The target is Mut7-C RNAse domain-containing protein.

Target sequence: MKFLCDQMLGTLAKWMRIYGLDTFFAEGEIDDSKLIDICNKENRVMVTRDKNLISRAKRENIETIEIKTTDIDEQIMKVIKGIKIESKLILSRCILCNSLVEEVKKEKIKGKIPKKSYENNKEFWYCKKCDKIYWKGSHFENMIDKINQIKKSIEAS

Starting binder sequence: QSEREKLFDEYFRLMMKIAINGIDSEADKEFIKRMQDEMVKAFKAKDLEKGREVLKAIKERFSN

Here is the predicted structure of the unmutated complex.
């Protein structure tokens, strides 16, 4: 499933990319007709706070998510509700440009990131377009497992 | 949205920020491990008061 966030939702778009969601972010002044065209051409879900854009997208049979709050936690959960959080998909996309990142050998990035981050981690990923290195913090998989345990207990109730 | 779901939403984003940024000190790693275990127990027991105490403790330790 692919998404488009309009100009008002830049922080949300970055978080959606963190979770591995293919998310186009409408940077700059892009008119509503072009946003609609991108959603149609690329089969994207329209994510916006603009009620007029929601109405127009619905008339063109574009799937929509209306964001009615400014609270980022509520926005994130609105988008990812019912989605299993898979640790392998987290940080699989560049948060700046949405490109899929590629695994890079540790030896190739020595001296390019903070010393503690280099020493504490074994796996690294690279966005060629942005020249940006990504890694997952220590205990990442265990922390995700615990989050999923809580999510399961809420769903069992 | 129930109070239990609101607690989870807030906890979820906080823990994701911590997980992505990483934990540098052994004391902080042990603290987070304990807090996660306590939160799992709190949610399984439907103990919102304990869950809020855990969330507050994490925020106070990792607040920027």
């Amino acid at each position: 499933m692919k998404f488009l966030c309009d100009q008002m939702l830049g922080t949300l778009a970055k978080w959606m990319r963190i979770y591995g969601l293919d998310t186009f972010f409408a940077e700059g002044e892009i008119d509503d007709s072009k946003l609609i065209d991108i959603c149609n051409k690329e089969n994207r879900v329209m994510v916006t706070r603009d009620k007029n854009l929601i109405s127009r997208a619905k008339r063109e049979n574009i799937e929509t998510i209306e964001i009615k709050t400014t609270d980022i936690d509520e926005q994130i959960m609105k988008v990812i509700k019912g989605i299993k959080i898979e640790s392998k998909l987290i940080l699989s996309r560049c948060i700046l440009c949405n490109s899929l990142v590629e695994e890079v050998k540790k030896e190739k990035i020595k001296g390019k990131i903070p010393k503690k981050s280099y020493e504490n981690n074994k796996e690294f990923w690279y966005c060629k377009k942005c020249d940006k290195i990504y890694w997952k913090g220590s205990h990442f998989e265990n922390m995700i497992d615990k989050i999923n345990q809580i999510k399961k207990s809420i769903e069992a109730s | 949205q129930s109070e239990r779901e609101k607690l989870f939403d807030e906890y979820f984003r906080l823990m994701m920020k911590i997980a992505i940024n990483g934990i540098d000190s052994e004391a902080d790693k042990e603290f987070i491990k304990r807090m996660q275990d306590e939160m799992v127990k709190a949610f399984k027991a439907k103990d919102l008061e304990k869950g809020r105490e855990v969330l507050k403790a994490i925020k106070e330790r990792f607040s920027n």

All structures and outcomes here are computed predictions, not measurements.

The first design makes the substitution R4E in the starting binder, our initial parent sequence. Arg4, in helix 1, hydrogen-bonds to target Ser157. Does R4E improve predicted binding?

Result: No; it is neither better nor worse. Glu4 rests against target Ile154, and binder Lys46 gains hydrogen bonds to target Ser157 and the Ser153 backbone, which may offset the lost bond. Arg4 stays.

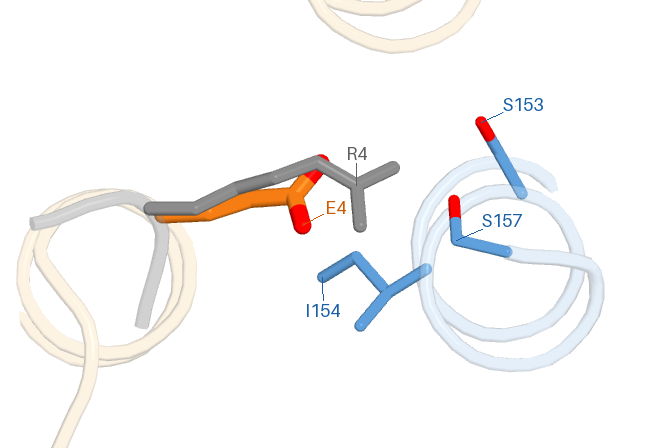
R4E with target Ser153, Ile154 and Ser157; the old side chain is gray, the new one orange and the target's residues blue. Each close-up shows one of several predicted models, with close polar atoms joined by dashes; a bond that most other predictions lack is treated as absent in the text.

Binder Phe8, in helix 1, lies among target Met77, Ile147, Ile150, Lys151 and Ile154. Does F8Y tend to improve or spoil modelled binding?

Result: It seems to do neither. Tyr8 keeps all these contacts except Met77, suggesting that the shared aromatic ring does the work. Phe8 stays.

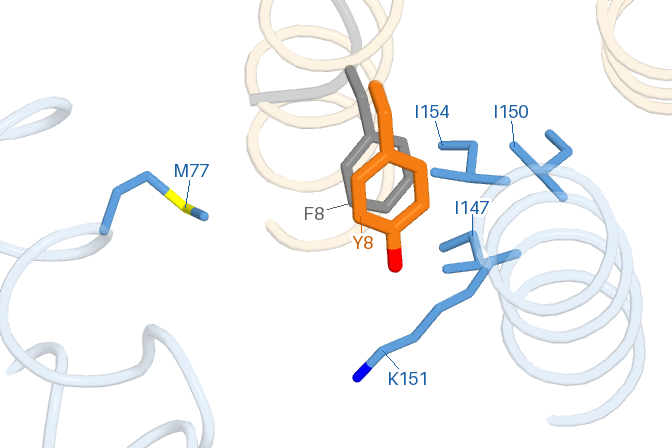
F8Y with target Met77, Ile147, Ile150, Lys151 and Ile154.

Binder Ile20, late in helix 1, touches target Leu91. Is the I20D variant expected to bind more tightly or more loosely than the parent sequence?

Result: More loosely, by prediction. The variant cannot be placed reliably, so its contacts are unknown. A charged carboxylate plausibly suits this hydrophobic spot poorly. Ile20 is kept.

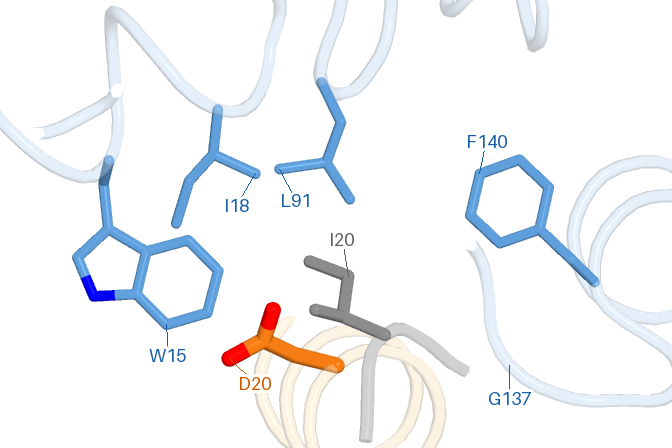
I20D laid onto the parent's pose, with target Trp15, Ile18, Leu91, Gly137 and Phe140.

Gly22, in the binder's loop, only grazes target Gly137 and Ser138. Does G22N represent an improvement in predicted binding?

Result: No; it is about level. Asn22 touches and hydrogen-bonds to target Trp135, but binder Phe12 and Ile18 lose contact with target Ile80 and Met143 respectively, perhaps cancelling the gain. Gly22 stays.

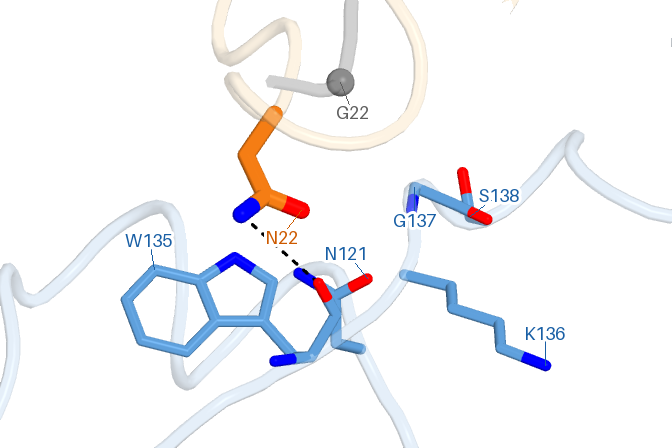
G22N with target Asn121, Trp135, Lys136, Gly137 and Ser138.

Binder Gln36, in helix 2, lies against target Met143 and Lys146 and hydrogen-bonds to the Met143 backbone. Does Q36M tend to help or harm computed binding?

Result: Apparently neither. Met36 keeps both neighbours without the hydrogen bond, so that bond looks dispensable. The parent sequence is unchanged.

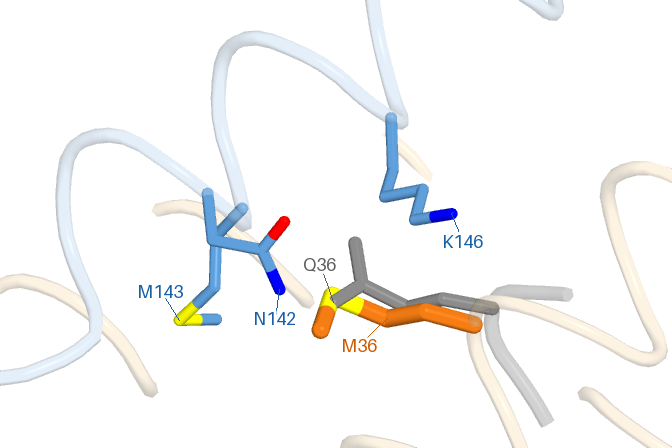
Q36M with target Asn142, Met143 and Lys146.

Binder Val40, also in helix 2, contacts target Lys146 and Ile150. Is V40T predicted to tighten or loosen binding?

Result: Neither; it is predicted to bind about as well. The similarly sized but more polar Thr40 only brushes target Ile150, suggesting that close packing here contributes little. Val40 stays.

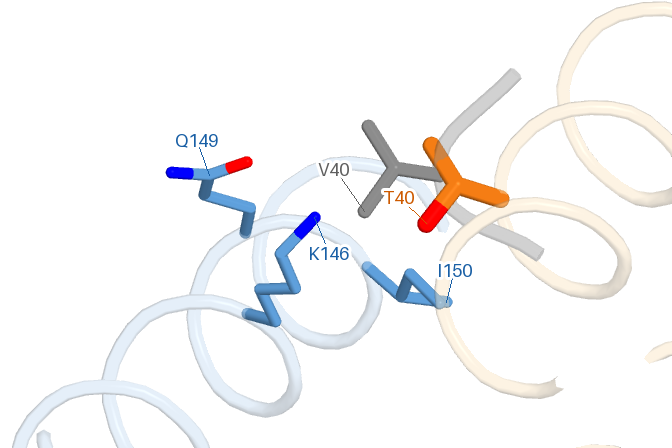
V40T with target Lys146, Gln149 and Ile150.

Binder Asp9, in helix 1, sits against target Met77. Does the D9Y variant improve modelled binding?

Result: Yes, a large improvement. Tyr9 reaches target Ile80 as well as Met77, and an aromatic ring probably suits these nonpolar side chains better than a carboxylate does. New salt bridges, from binder Glu5 to target Lys81 and binder Lys6 to target Asp71, may also help. This design becomes the parent sequence.

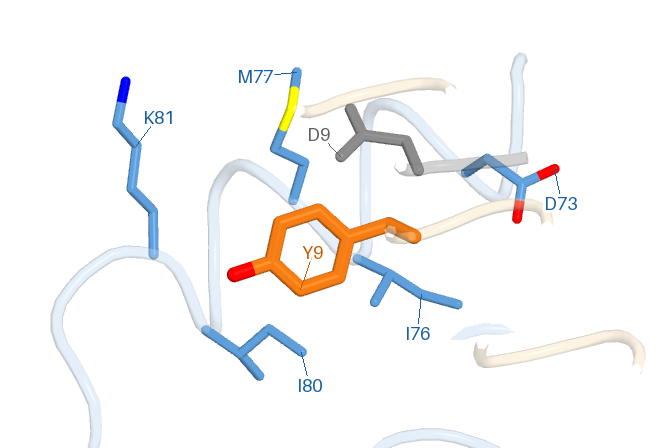
D9Y with target Asp73, Ile76, Met77, Ile80 and Lys81.

Binder Phe43, in helix 2, covers target Ile150 and Ile154. Does F43W tend to improve or spoil predicted binding?

Result: It tends to spoil it. Trp43 touches the same two residues, so its contacts do not explain the decline, though the bulkier ring may fit less comfortably. Phe43 is kept.

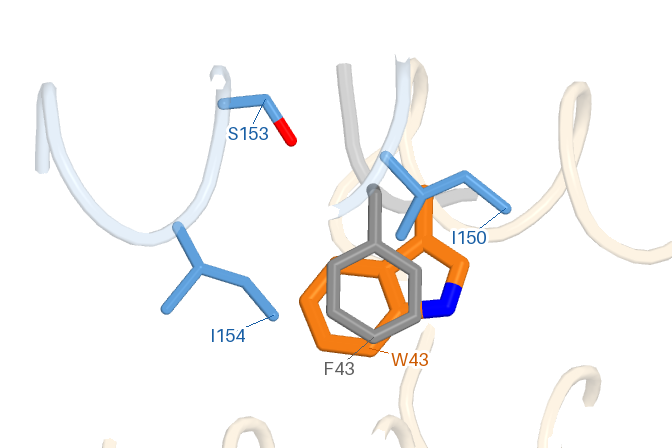
F43W with target Ile150, Ser153 and Ile154.

In the current parent sequence, Ile20 meets target Ile18 and Leu91. Should we expect the I20L variant to bind more tightly or more loosely?

Result: Neither; modelled binding is about the same. Leu20 keeps both contacts and adds target Ile95. Taken with I20D, this suggests that hydrophobic character matters more here than exact shape. Ile20 stays.

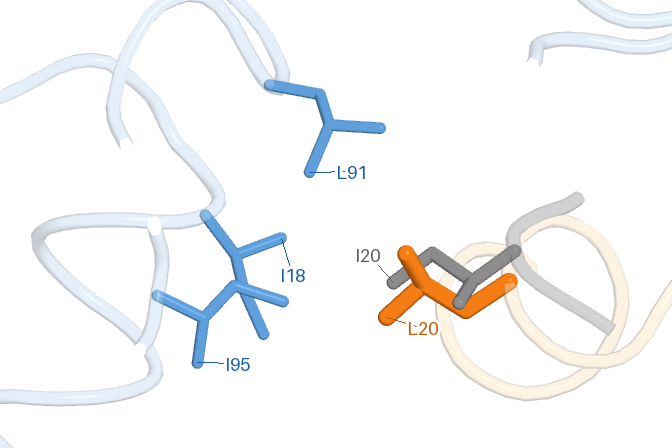
I20L with target Ile18, Leu91 and Ile95.

Binder Lys6, in helix 1, forms salt bridges with target Asp71 and Glu74 and leans on Glu74 and Met77. Is K6H an improvement in predicted binding?

Result: No; it is neither better nor worse. His6 hydrogen-bonds to target Asp71 and still touches Glu74, so the salt bridges appear replaceable. K6H is not carried forward.

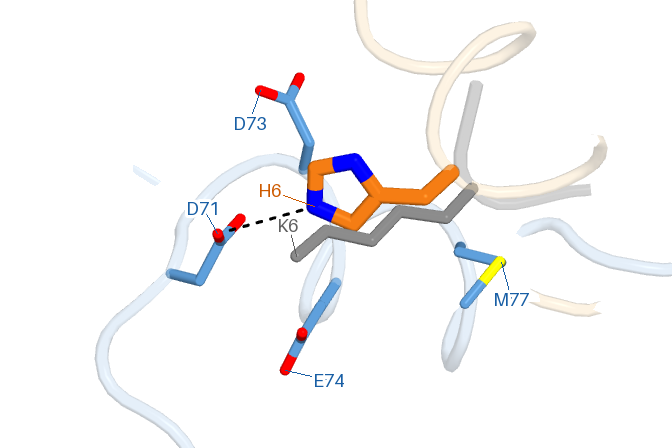
K6H with target Asp71, Asp73, Glu74 and Met77.

With Tyr9 in place, binder Gln36 touches target Met143 and Lys146 without a hydrogen bond. Does Q36M tend to improve or spoil computed binding in this setting?

Result: Again it seems to do neither. Met36 keeps the same neighbours, which apparently accept a polar or a nonpolar side chain of this length. Gln36 stays.

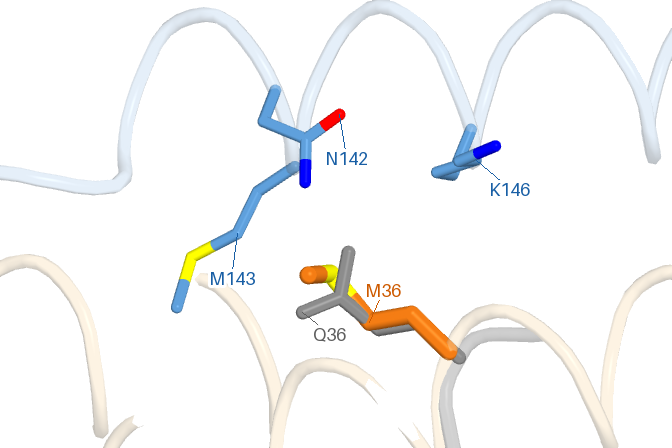
Q36M in the Tyr9 binder, with target Asn142, Met143 and Lys146.

Binder Lys6 still pairs with target Asp71 and Glu74 and touches Met77. Is the K6L variant predicted to bind more tightly or more loosely than the parent sequence?

Result: More tightly, in the prediction. Leu6 gives up the salt bridges and lies against target Asp73 and Glu74. Elsewhere, binder Phe8 gains target Ile85 and binder Phe12 regains target Ile80, although some other contacts are lost. Since histidine brings no gain, the benefit may come from leucine's stronger helix preference or from this repacking. The design, carrying D9Y and K6L, becomes the parent sequence.

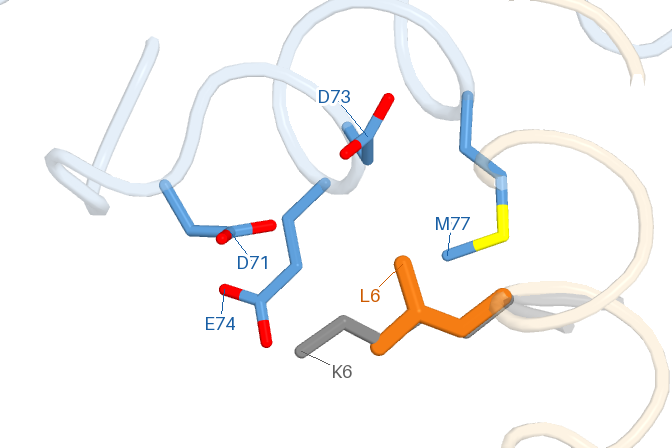
K6L with target Asp71, Asp73, Glu74 and Met77.

Binder Arg13, midway along helix 1, contacts target Trp15, Ile72, Asp73 and Ile76, forming a salt bridge with Asp73. Does R13F improve modelled binding?

Result: No, a large regression. Phe13 touches target Tyr19, Asp73 and Ile76, and its backbone hydrogen-bonds to Tyr19, but the salt bridge is gone. Binder Glu5 also loses its salt bridge, and binder Leu6 its packing. Removing the charge partner of target Asp73 probably shifts the helix. Arg13 is kept.

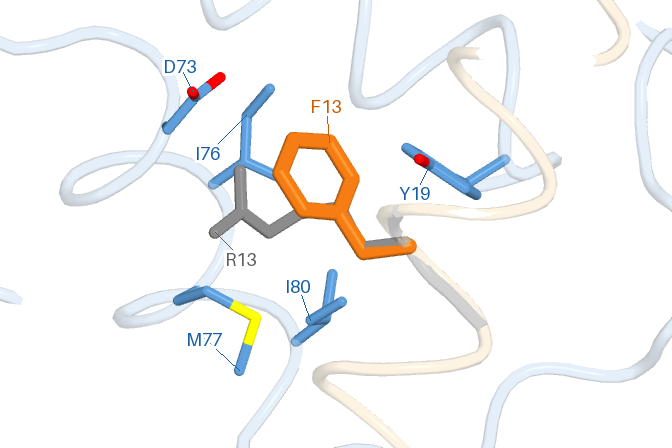
R13F, with the parent laid onto the variant's pose, and target Tyr19, Asp73, Ile76, Met77 and Ile80.

Binder Arg4 now touches target Ile154 as well as hydrogen-bonding to Ser157. Does R4E tend to help or harm predicted binding for this parent sequence?

Result: It seems to do neither. Glu4 keeps the contact with target Ile154, and binder Lys46 again gains a hydrogen bond to the backbone of target Ser153, possibly compensating. Arg4 stays.

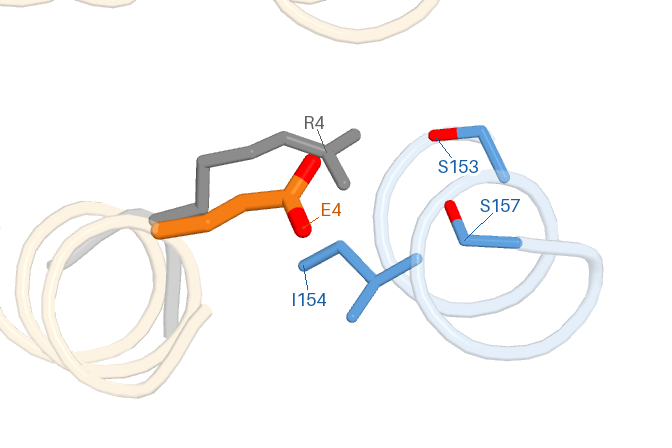
R4E in the Leu6, Tyr9 binder, with target Ser153, Ile154 and Ser157.

Binder Met16, in helix 1, nestles among target Ile90, Phe140 and Ile144. Is M16R expected to make binding tighter or looser?

Result: Far looser, by prediction. Arg16 leaves those residues for target Trp15 and a salt bridge with Asp73, while binder Glu5 and Leu6 lose their contacts. The hydrophobic pocket probably cannot accommodate a charge, so the binder settles into a poorer arrangement. Met16 is kept.

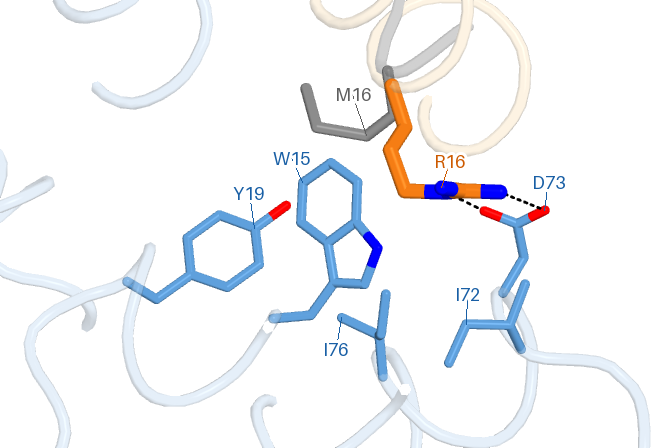
M16R, with the parent laid onto the variant's pose, and target Trp15, Tyr19, Ile72, Asp73 and Ile76.

Binder Phe8 now contacts target Ile85, Ile147, Ile150, Lys151 and Ile154. Does F8I represent an improvement in computed binding?

Result: No, a regression. Ile8 reaches only target Ile150 and Ile154. Given that tyrosine is tolerated in the starting binder, this site seems to need the reach of an aromatic ring, beyond hydrophobicity alone. Phe8 is kept.

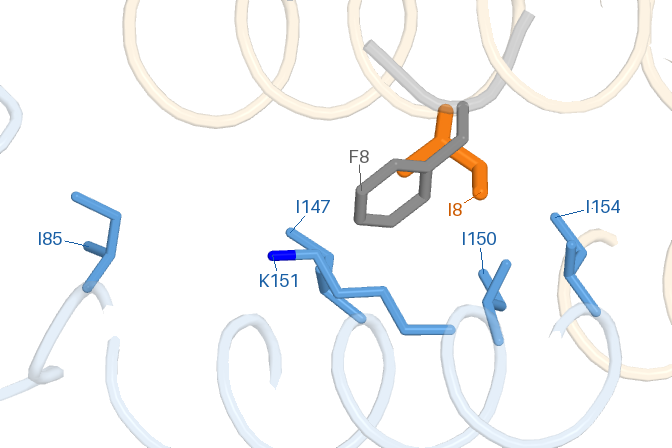
F8I with target Ile85, Ile147, Ile150, Lys151 and Ile154.

The best design carries K6L and D9Y. It is predicted to bind far better than the starting binder, and its interface is modelled with confidence.

Final binder sequence: QSERELLFYEYFRLMMKIAINGIDSEADKEFIKRMQDEMVKAFKAKDLEKGREVLKAIKERFSN

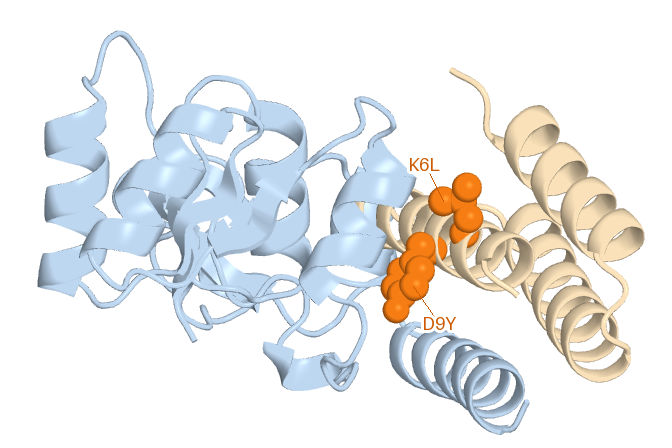
The final complex, with the target pale blue, the binder pale orange and the side chains changed by K6L and D9Y as orange spheres.

The predictions favor a binder whose first helix lays nonpolar side chains across the target's hydrophobic surface. The largest gain comes from tyrosine at binder position 9, against target Met77 and Ile80, and leucine at position 6 adds to it. They also favor an aromatic ring at position 8, methionine at 16 beside target Ile90, Phe140 and Ile144, and isoleucine or leucine at 20. Binder Arg13 supplies a positive partner for target Asp73, while on helix 2, binder Phe43 covers target Ile150 and Ile154. Binder Phe12 is well embedded too, but no substitution tests it.

Binder positions 4, 22, 36 and 40 tolerate the substitutions tried without benefiting. What the predictions disfavor is charge at hydrophobic sites, as in M16R and I20D, phenylalanine in place of Arg13, a smaller branched side chain at position 8, and the larger tryptophan at position 43.